# Side-chain swaps in an antibody Fv against ferredoxin

The target was ferredoxin from Enterobacterales.

Target sequence (residues cited without a prefix): MNAEFNDCIALCYRCATACDHCAAACLLDADASEMSVCISLNQQCAALCRVTAQLLAAQSELSEQLCTITSMACQLADWECQKHQHPHCQTCAEICLQCADSCMTVGMAE

Starting Fv (heavy chain H: and light chain L:, each numbered sequentially): VH: QVQLVQSGAEVKKPGSSVKVSCKASGGSLFQLHFHWVRQAPGQGLEWIGRILAVFGLTNYNQKFKGRATITADKSTSTAYMELSSLRSEDTAVYYCARPDADTHGSLKYWGQGTLVTVSS VL: QIQLTQSPSSLSASVGDRVTITCSASSSVNDLYWYQQKPGKAPKAWIYYTDNLESGVPSRFSGSGSGTDYTLTISSLQPEDFATYYCQQLYEGLYTFGGGTKVEIK

Computed backbone of the complex, before any changes:
């Protein structure tokens, strides 16, 4: 397994963890209606990151296409989380940006 | 190597519009975000806005909302910034810029700048 | 929207001097970024996350601060450090630059 795939797997698991934490923390905020999009996008991003990490580790032929989709999900989560000043949102935005870039690189590799 | 190459200098009359382009090459990173920043002669840097190219989502500095329109064409890896109702104080060098994936919030890659001169 | 106030707006110093530039935010921010710009050139990213040097930035540069008050320090000014330095922050998806500090060599 090459170093680029290993780095992407690690980022995907870190990103899934950060997104799940952020979604859970958002549910505890008093302004849950303002956080509903953030919660939804984080839950979607976390699910995709977990599956992507699993398929990359298995060297699945589906990994390239899934990495592209997961990169897009991470980009949306980053964009949404940046709008909110909660520390868990800012932390989530940062790791989503890193994960989106890693997934895009793997998904567009030759 | 991420590279950002902008369109050439323009001279415009007050009340008209200008559209500046920024073509990105090298790496997939520049498809994540494009930012526009301007600098009037002898003045500081002023952020105009950004676009998430894959979805066409935009944020603008409130100062420019209603006058600035940022767009992107993914097929050509090119971002655009159009500024309407030009005034003399819009004379500036307009830069496109892009973050690095490793440094959230930092604008690491910059175009060469496009001088837009607004005069009668 | 957050405003950033840089101080001083300009300064003159001799080679070898210690130079300190400040950036004050109107509200608490998480981190601050610094750029170096030389005349006729695009800005260069210089310091990220308050105190991390970009690749190729000399170790005489350092950044510090938290909350609303941040600094950029040059421990021993060199002739190539003549430039304008800008701080920048990100808050609620919106970017803001400080007014800049021009560093001139006597």
């Amino acid at each position: 397994m090459n170093a680029e795939f290993n780095d992407c797997i690690a980022l995907c698991y870190r990103c899934a963890t950060a997104c799940d934490h952020c979604a859970a923390a958002c549910l505890l905020d008093a302004d849950a209606s303002e956080m509903s999009v953030c919660i939804s996008l984080n839950q979607q991003c976390a699910a995709l990151c977990r599956v992507t990490a699993q398929l990359l580790a298995a060297q699945s032929e589906l990994s390239e296409q899934l990495c592209t989709i997961t990169s897009m999900a991470c980009q949306l989560a980053d964009w949404e989380c940046q709008k909110h000043q909660h520390p868990h949102c800012q932390t989530c935005a940062e790791i989503c940006l890193q994960c989106a870039d890693s997934c895009m690189t793997v998904g567009m590799a030759e | 190597q991420v590279q950002l190459v902008q369109s050439g200098a323009e001279v415009k009359k007050p009340g008209s519009s200008v559209k500046v382009s920024c073509k990105a090459s090298g790496g997939s990173l520049f498809q994540l975000h494009f930012h526009w920043v301007r600098q009037a002669p002898g003045q500081g840097l002023e952020w105009i806005g950004r676009i998430l190219a894959v979805f066409g989502l935009t944020n603008y500095n409130q100062k420019f909302k209603g006058r600035a329109t940022i767009t992107a064409d993914k097929s050509t890896s090119t971002a655009y910034m159009e500024l309407s109702s030009l005034r003399s104080e819009d004379t500036a060098v307009y830069y496109c810029a892009r973050p690095d994936a490793d440094t959230h919030g930092s604008l690491k890659y910059w175009g060469q700048g496009t001088l837009v001169t607004v005069s009668s | 929207q957050i405003q950033l106030t840089q101080s001083p707006s300009s300064l003159s110093a001799s080679v070898g001097d210690r130079v300190t530039i400040t950036c004050s935010a109107s509200s608490s921010v998480n981190d601050l970024y610094w750029y170096q710009q030389k005349p006729g050139k695009a800005p260069k990213a210089w310091i990220y996350y308050t105190d991390n040097l970009e690749s190729g930035v000399p170790s005489r540069f350092s950044g510090s601060g938290s909350g609303t008050d941040y600094t950029l320090t040059i421990s021993s000014l060199q002739p190539e450090d003549f430039a304008t330095y800008y701080c920048q922050q990100l808050y609620e998806g919106l970017y803001t630059f400080g007014g800049g500090t021009k560093v001139e060599i006597k």

All structures and binding effects described here were predicted by computation, and none was measured in a laboratory.

## 1. H:H104L + L:E92Q

The calculation disfavored H:H104L + L:E92Q, so the starting Fv remained the template, the design on which further swaps were made. In CDR-H3, H:His104 had rested against Gln82, Ala93, Glu94 and Leu97, whereas leucine reached only Gln82. In CDR-L3, L:Glu92 had lain against Gln85, which glutamine merely grazed. A flat ring probably suited the first site better than a branched chain, although either swap could have contributed.

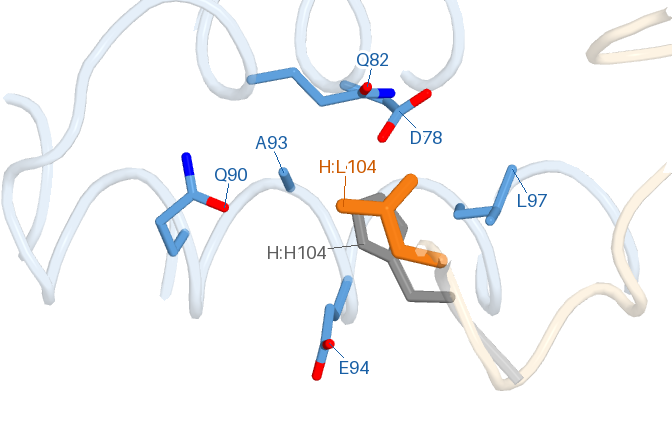
H:H104L beside Gln82, Ala93, Glu94 and Leu97, with the old side chain gray, the new one orange and target residues blue. Each close-up shows one of several predicted models, with close polar atoms joined by dashes; the description keeps to bonds found in a majority of the models.

## 2. H:L52H + H:A101T

The pair H:L52H + H:A101T was strongly disfavored, and no reliable complex emerged. In the template, H:Leu52 of CDR-H2 lay against Gln75 and Trp79, while H:Ala101 of CDR-H3 met the target's Asp101. A polar imidazole may have been a poor substitute for leucine beside the indole, or threonine may have crowded the alanine site.

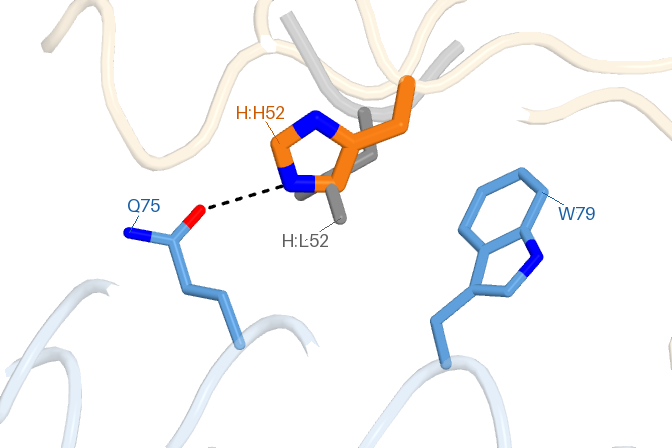
H:L52H with the target's Gln75 and Trp79.

## 3. H:L32F + H:H33E + H:L107F

H:L32F + H:H33E + H:L107F was favored by the calculation and became the template. In CDR-H1, H:Phe32 settled against Leu97 and Asp101, which leucine had scarcely reached. H:Glu33 preserved histidine's contact with Trp79 and added a hydrogen bond to Gln82, despite lying near the similarly charged Asp78. Neither side chain at H:107 made lasting contact with the target.

Elsewhere, L:Tyr95 gained a hydrogen bond to Gln82, L:Tyr49 lost one to Glu94, and L:Asp31 came close to that same acid. Fuller packing and the bonds to Gln82 plausibly outweighed the charge repulsions, but no swap could be credited alone.

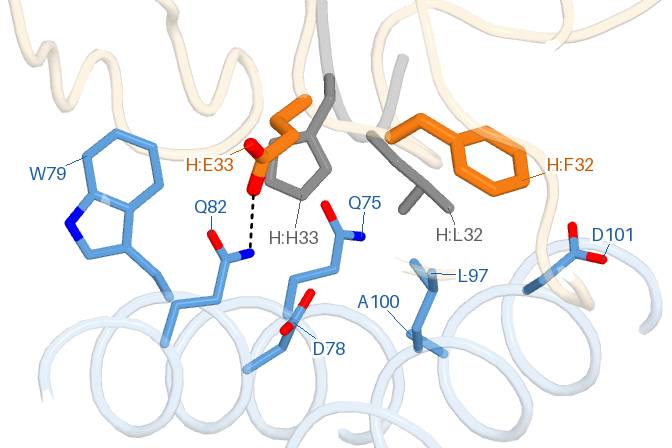
H:H33E and H:L32F among Asp78, Trp79, Gln82, Leu97 and Asp101.

## 4. H:E33D + H:V54K

Against the new template, the calculation strongly disfavored H:E33D + H:V54K. Aspartate retained the charge of H:Glu33 but, being one methylene shorter, only brushed Trp79 and Gln82 and made no hydrogen bond to the latter. Lysine still touched Met72, as H:Val54 had in CDR-H2, but brought a charge to a nonpolar partner. Contacts with Met108, Thr105 and Gln85 were lost elsewhere. Both insufficient reach and mismatched polarity may have counted.

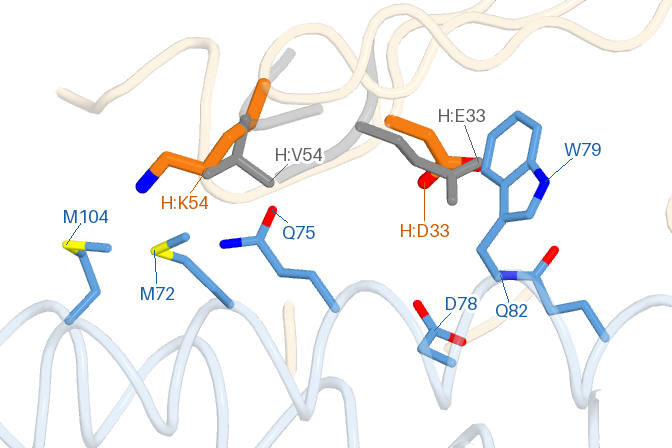
H:E33D and H:V54K with Met72, Asp78, Trp79 and Gln82.

## 5. H:R50F + H:H104V + L:L90T

The variant H:R50F + H:H104V + L:L90T was strongly disfavored and could not be placed on the target with confidence. All three original residues had converged on Gln82. H:Arg50 of CDR-H2 hydrogen-bonded to it while lying against Trp79, L:Leu90 of CDR-L3 flanked it, and H:His104 touched it while also bonding to Asp78 in this template. Phenylalanine and valine side chains could supply neither bond, which suggested that too much polar recognition had been removed at once.

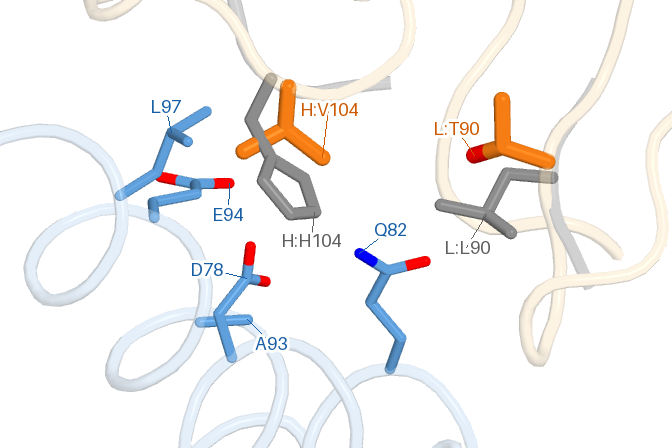
H:H104V and L:L90T laid onto the template's pose, near Asp78, Gln82 and Leu97.

## 6. H:Q31V + H:L52F + L:E92Q

Combining H:Q31V + H:L52F + L:E92Q gave a strongly disfavored variant whose binding geometry was uncertain. H:Gln31 of CDR-H1 had touched Met104 and hydrogen-bonded to Asp101 and Thr105, bonds unavailable to a valine side chain. H:Leu52 had fitted among Gln75, Leu76 and Trp79, where a rigid phenyl ring may have been too bulky. The effect of altering L:Glu92 beside Gln85 could not be separated from these changes.

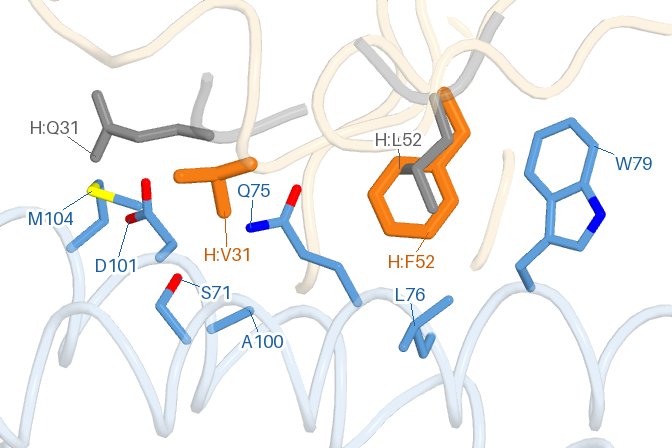
H:Q31V and H:L52F with Gln75, Leu76, Trp79, Asp101 and Met104.

## 7. H:E33R + H:L52V + H:F55T

The calculation strongly disfavored H:E33R + H:L52V + H:F55T and found no dependable arrangement for the complex. Arginine reversed the charge of H:Glu33 and replaced a hydrogen-bond acceptor for Gln82 with a longer donor. Valine and threonine shrank two CDR-H2 residues that together had covered Met72, Gln75, Leu76 and Trp79. Any attraction between the arginine and Asp78 was apparently too little to compensate.

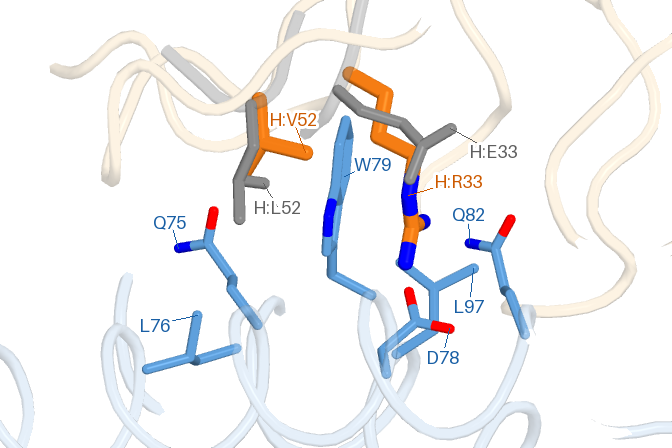
H:E33R and H:L52V superimposed on the template's pose, beside Gln75, Asp78, Trp79 and Gln82.

## 8. H:S28Y + L:N30D

The calculation favored H:S28Y + L:N30D, and both swaps entered the template. In CDR-L1, L:Asn30 had hydrogen-bonded to Gln85; aspartate instead bonded to Gln90 and nestled against it. In CDR-H1, H:Ser28 had touched Met108, while tyrosine found no stable partner. The contacts pointed to the pairing of a carboxylate with the Gln90 amide as the likelier benefit, although this swap was not tested alone.

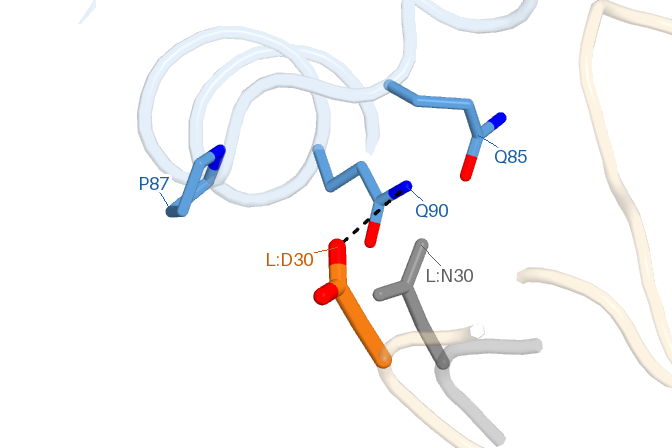
L:N30D near Gln85, Pro87 and Gln90.

## 9. H:Y28S + H:Q31R + H:F34I

H:Y28S + H:Q31R + H:F34I was favored and was carried forward as the template. H:Gln31 had touched Asp101 and Met104, with a hydrogen bond to the former. Arginine kept both contacts, formed a salt bridge with Asp101 and hydrogen-bonded to Thr105, while neighboring H:Phe30 gained packing against Met104 and Met108. Positions H:28 and H:34 had no persistent target contact before or after. A long, cationic side chain thus seemed well matched to Asp101, though indirect effects of the other swaps remained possible.

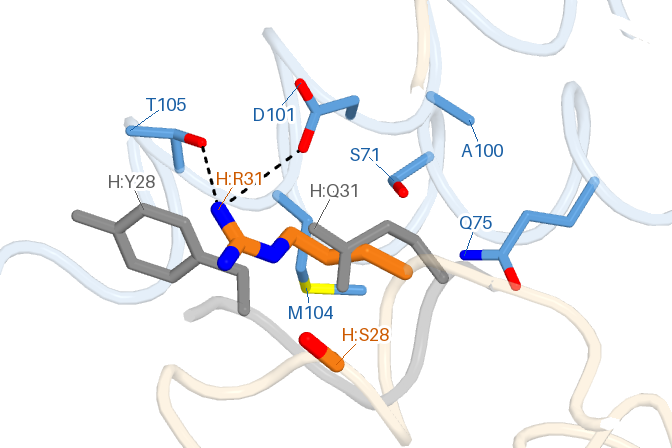
H:Q31R and H:Y28S with Asp101, Met104 and Thr105.

## 10. H:R50Q + H:L57I + L:E92L

Relative to that template, H:R50Q + H:L57I + L:E92L was strongly disfavored. Both new CDR-H2 residues still lay against Trp79, but the shorter, neutral glutamine lacked the hydrogen bond from H:Arg50 to Gln82. L:Leu92 spread across Lys83, His84 and Gln85, where glutamate had met only Gln85. Meanwhile, L:Asp30 parted from Gln90 and H:Phe30 from Met108. Wider nonpolar contact with a polar stretch did not appear to repay these losses.

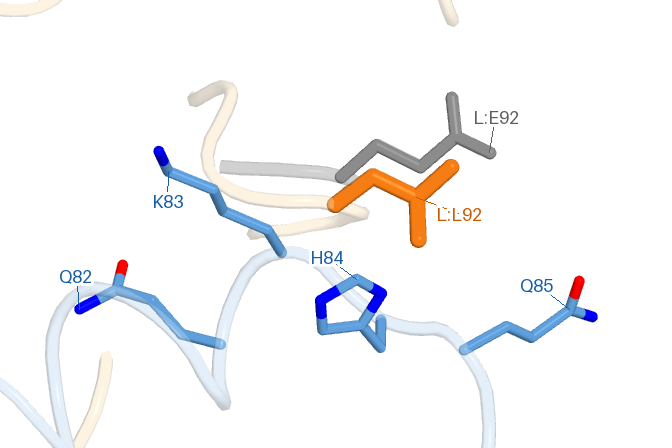
L:E92L alongside Gln82, Lys83, His84 and Gln85.

## 11. H:R31S + H:D100L + L:D30N

The swaps H:R31S + H:D100L + L:D30N were strongly disfavored by the calculation. Serine retained contact with Met104 but lost arginine's links to Asp101 and Thr105, and H:Phe30 left both its methionine partners. L:Asn30 bonded to the backbone of Gln85 in place of Gln90, while H:100 in CDR-H3 only skimmed Leu97 with either side chain. L:Tyr49 recovered its bond to Glu94, but the lost salt bridge and surrounding contacts probably mattered more.

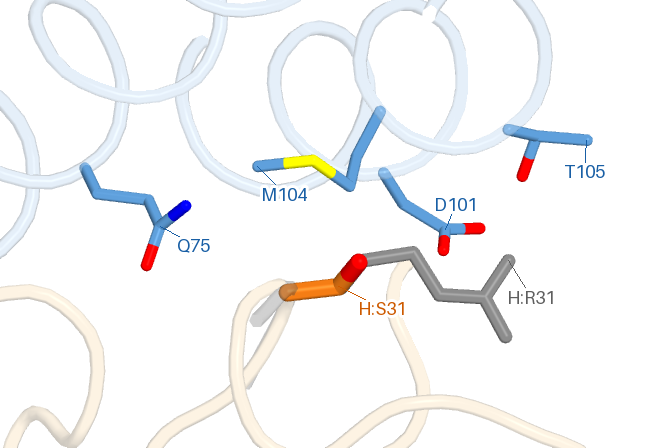
H:R31S with Asp101, Met104 and Thr105.

## 12. H:F32P + H:F55Y + L:L90I

The calculation strongly disfavored H:F32P + H:F55Y + L:L90I. Proline kept the contact of H:Phe32 with Leu97 but not with Asp101, and its constrained backbone may have distorted CDR-H1. Isoleucine at L:90 drew away from Gln82, and contacts with Met108 and Gln90 disappeared elsewhere. H:Tyr55 preserved the packing against Met72 and Leu76 and added a hydrogen bond to the Met72 backbone, so tyrosine itself was not necessarily harmful.

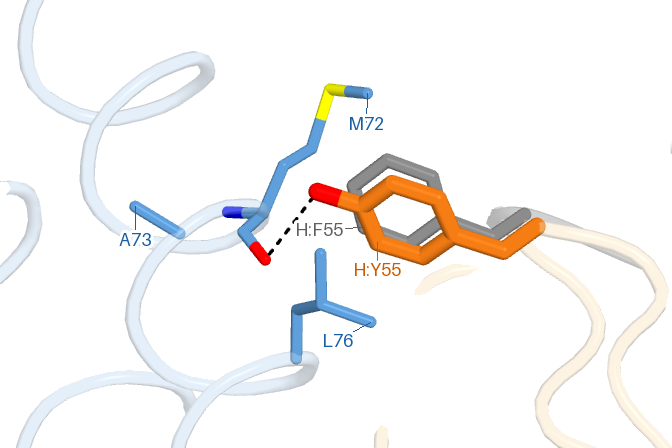
H:F55Y beside Met72, Ala73 and Leu76.

## 13. H:D100S + H:A101K + H:D102L

Changing three consecutive CDR-H3 residues, H:D100S + H:A101K + H:D102L, was strongly disfavored. Serine, like the aspartate before it, hardly reached Leu97. Lysine touched Asp101 as alanine had, without forming a salt bridge, and H:Leu102 gained a hydrogen bond to Gln98 through its own backbone. These local contacts did little to explain the result. The cost may have arisen elsewhere, since H:Phe30 lost Met104 and Met108, and L:Asp30 lost its bond to Gln90.

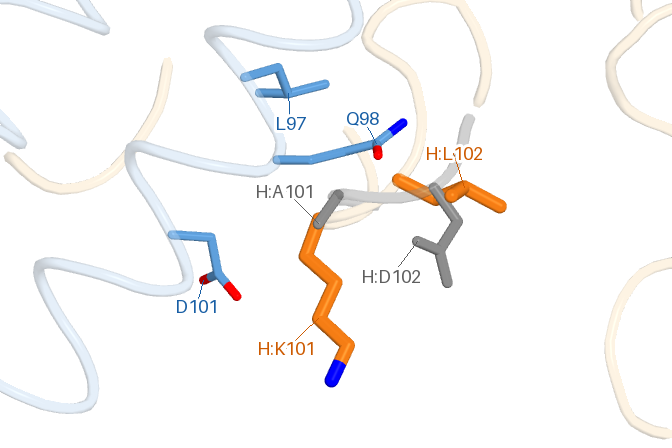
H:D102L and H:A101K with the target's Leu97, Gln98 and Asp101.

## 14. H:R50L + L:Y91L

H:R50L + L:Y91L was strongly disfavored, leaving no trustworthy model of the complex. A leucine side chain could not reproduce the hydrogen bond that H:Arg50 had made to Gln82 from beside Trp79. The second swap removed the CDR-L3 ring that had rested against Gln85. The outcome was consistent with a need for arginine's reach and polar tip, although H:Arg50 had always been changed along with other residues.

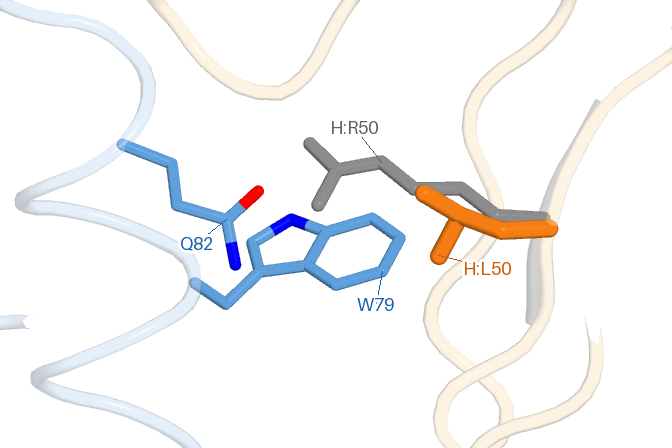
H:R50L placed on the template's pose, next to Trp79 and Gln82.

## 15. H:D102E + H:H104F + L:D30N

The calculation disfavored H:D102E + H:H104F + L:D30N. Phenylalanine matched the packing of H:His104 against Gln82, Ala93, Glu94 and Leu97 but could not hydrogen-bond to Asp78, suggesting that ring shape supplied only part of histidine's value. L:Asn30 gave up the bond to Gln90, and H:Glu102 lost an already marginal contact with Gln98. New light-chain bonds to Glu94 and Gln85 appeared, but H:Phe30 again slipped from the methionines.

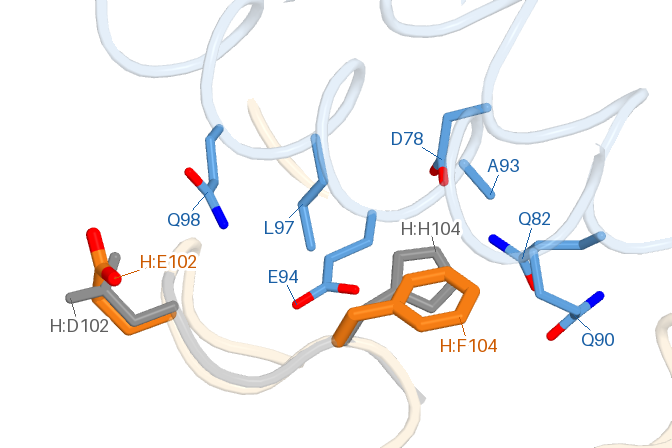
H:H104F and H:D102E among Asp78, Gln82, Glu94, Leu97 and Gln98.

## 16. H:N59F + L:Y95H

H:N59F + L:Y95H was disfavored, and the template stood. Phenylalanine at H:59 in CDR-H2 lay against Trp79, as asparagine had, and gained no new partner. In CDR-L3, the shorter histidine lost the hydrogen bond from L:Tyr95 to Gln82, and L:Asp30 also separated from Gln90. An extra ring beside the indole seemingly did not offset the missing polar contacts.

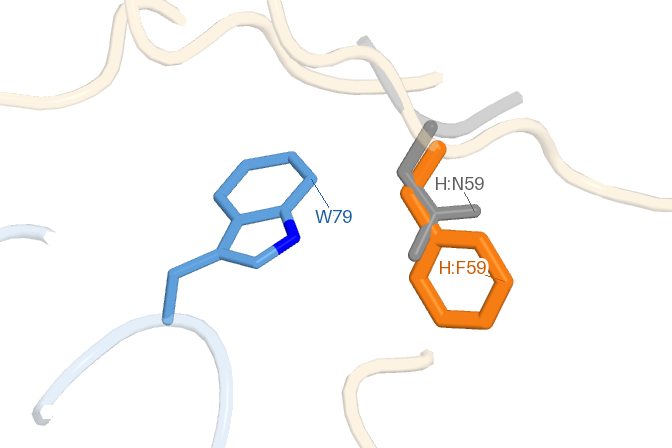
H:N59F beside Trp79.

## What the predictions favored

The best design was variant 9, which the calculation strongly favored over the starting Fv. It carried H:Q31R + H:L32F + H:H33E + H:F34I + H:L107F + L:N30D, with H:28 returned to serine.

Final Fv sequence: VH: QVQLVQSGAEVKKPGSSVKVSCKASGGSLFRFEIHWVRQAPGQGLEWIGRILAVFGLTNYNQKFKGRATITADKSTSTAYMELSSLRSEDTAVYYCARPDADTHGSFKYWGQGTLVTVSS VL: QIQLTQSPSSLSASVGDRVTITCSASSSVDDLYWYQQKPGKAPKAWIYYTDNLESGVPSRFSGSGSGTDYTLTISSLQPEDFATYYCQQLYEGLYTFGGGTKVEIK

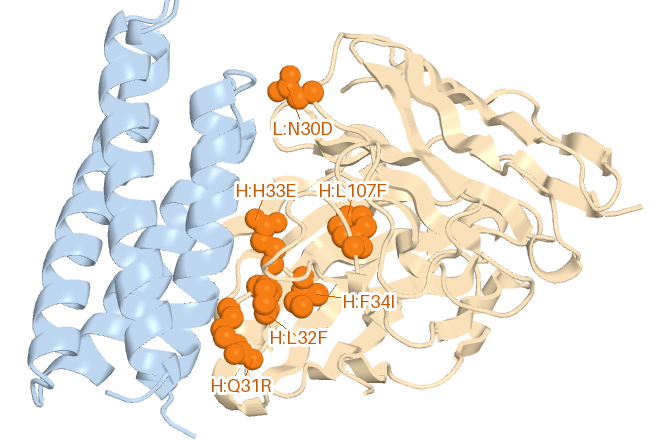
The whole final complex, with the target pale blue, the binder pale orange and side chains that differ from the start as orange spheres.

The predictions favored a binder that surrounded Trp79 with close packing and Gln82 with hydrogen bonds. Long, charged side chains at H:Glu33 and H:Arg50 served both roles, and L:Tyr95 and the backbone of L:Gly93 added further bonds to Gln82. Beside this center, nonpolar H:Leu52, H:Val54 and H:Phe55 covered the helical surface from Met72 to Trp79.

Farther out, the preferred designs placed an arginine at H:31 against Asp101, an aromatic ring at H:32 against Leu97 and a carboxylate at L:30 against Gln90. They retained histidine at H:104, where one ring could both pack and bond to Asp78. Because every variant combined swaps, these individual preferences remained inferences.

The changes to avoid were shortening the side chains that reached Gln82 or Asp101, removing their polar tips, putting rings at H:52 and bringing charge against Met72. Added contacts did not rescue variants that gave up several established ones.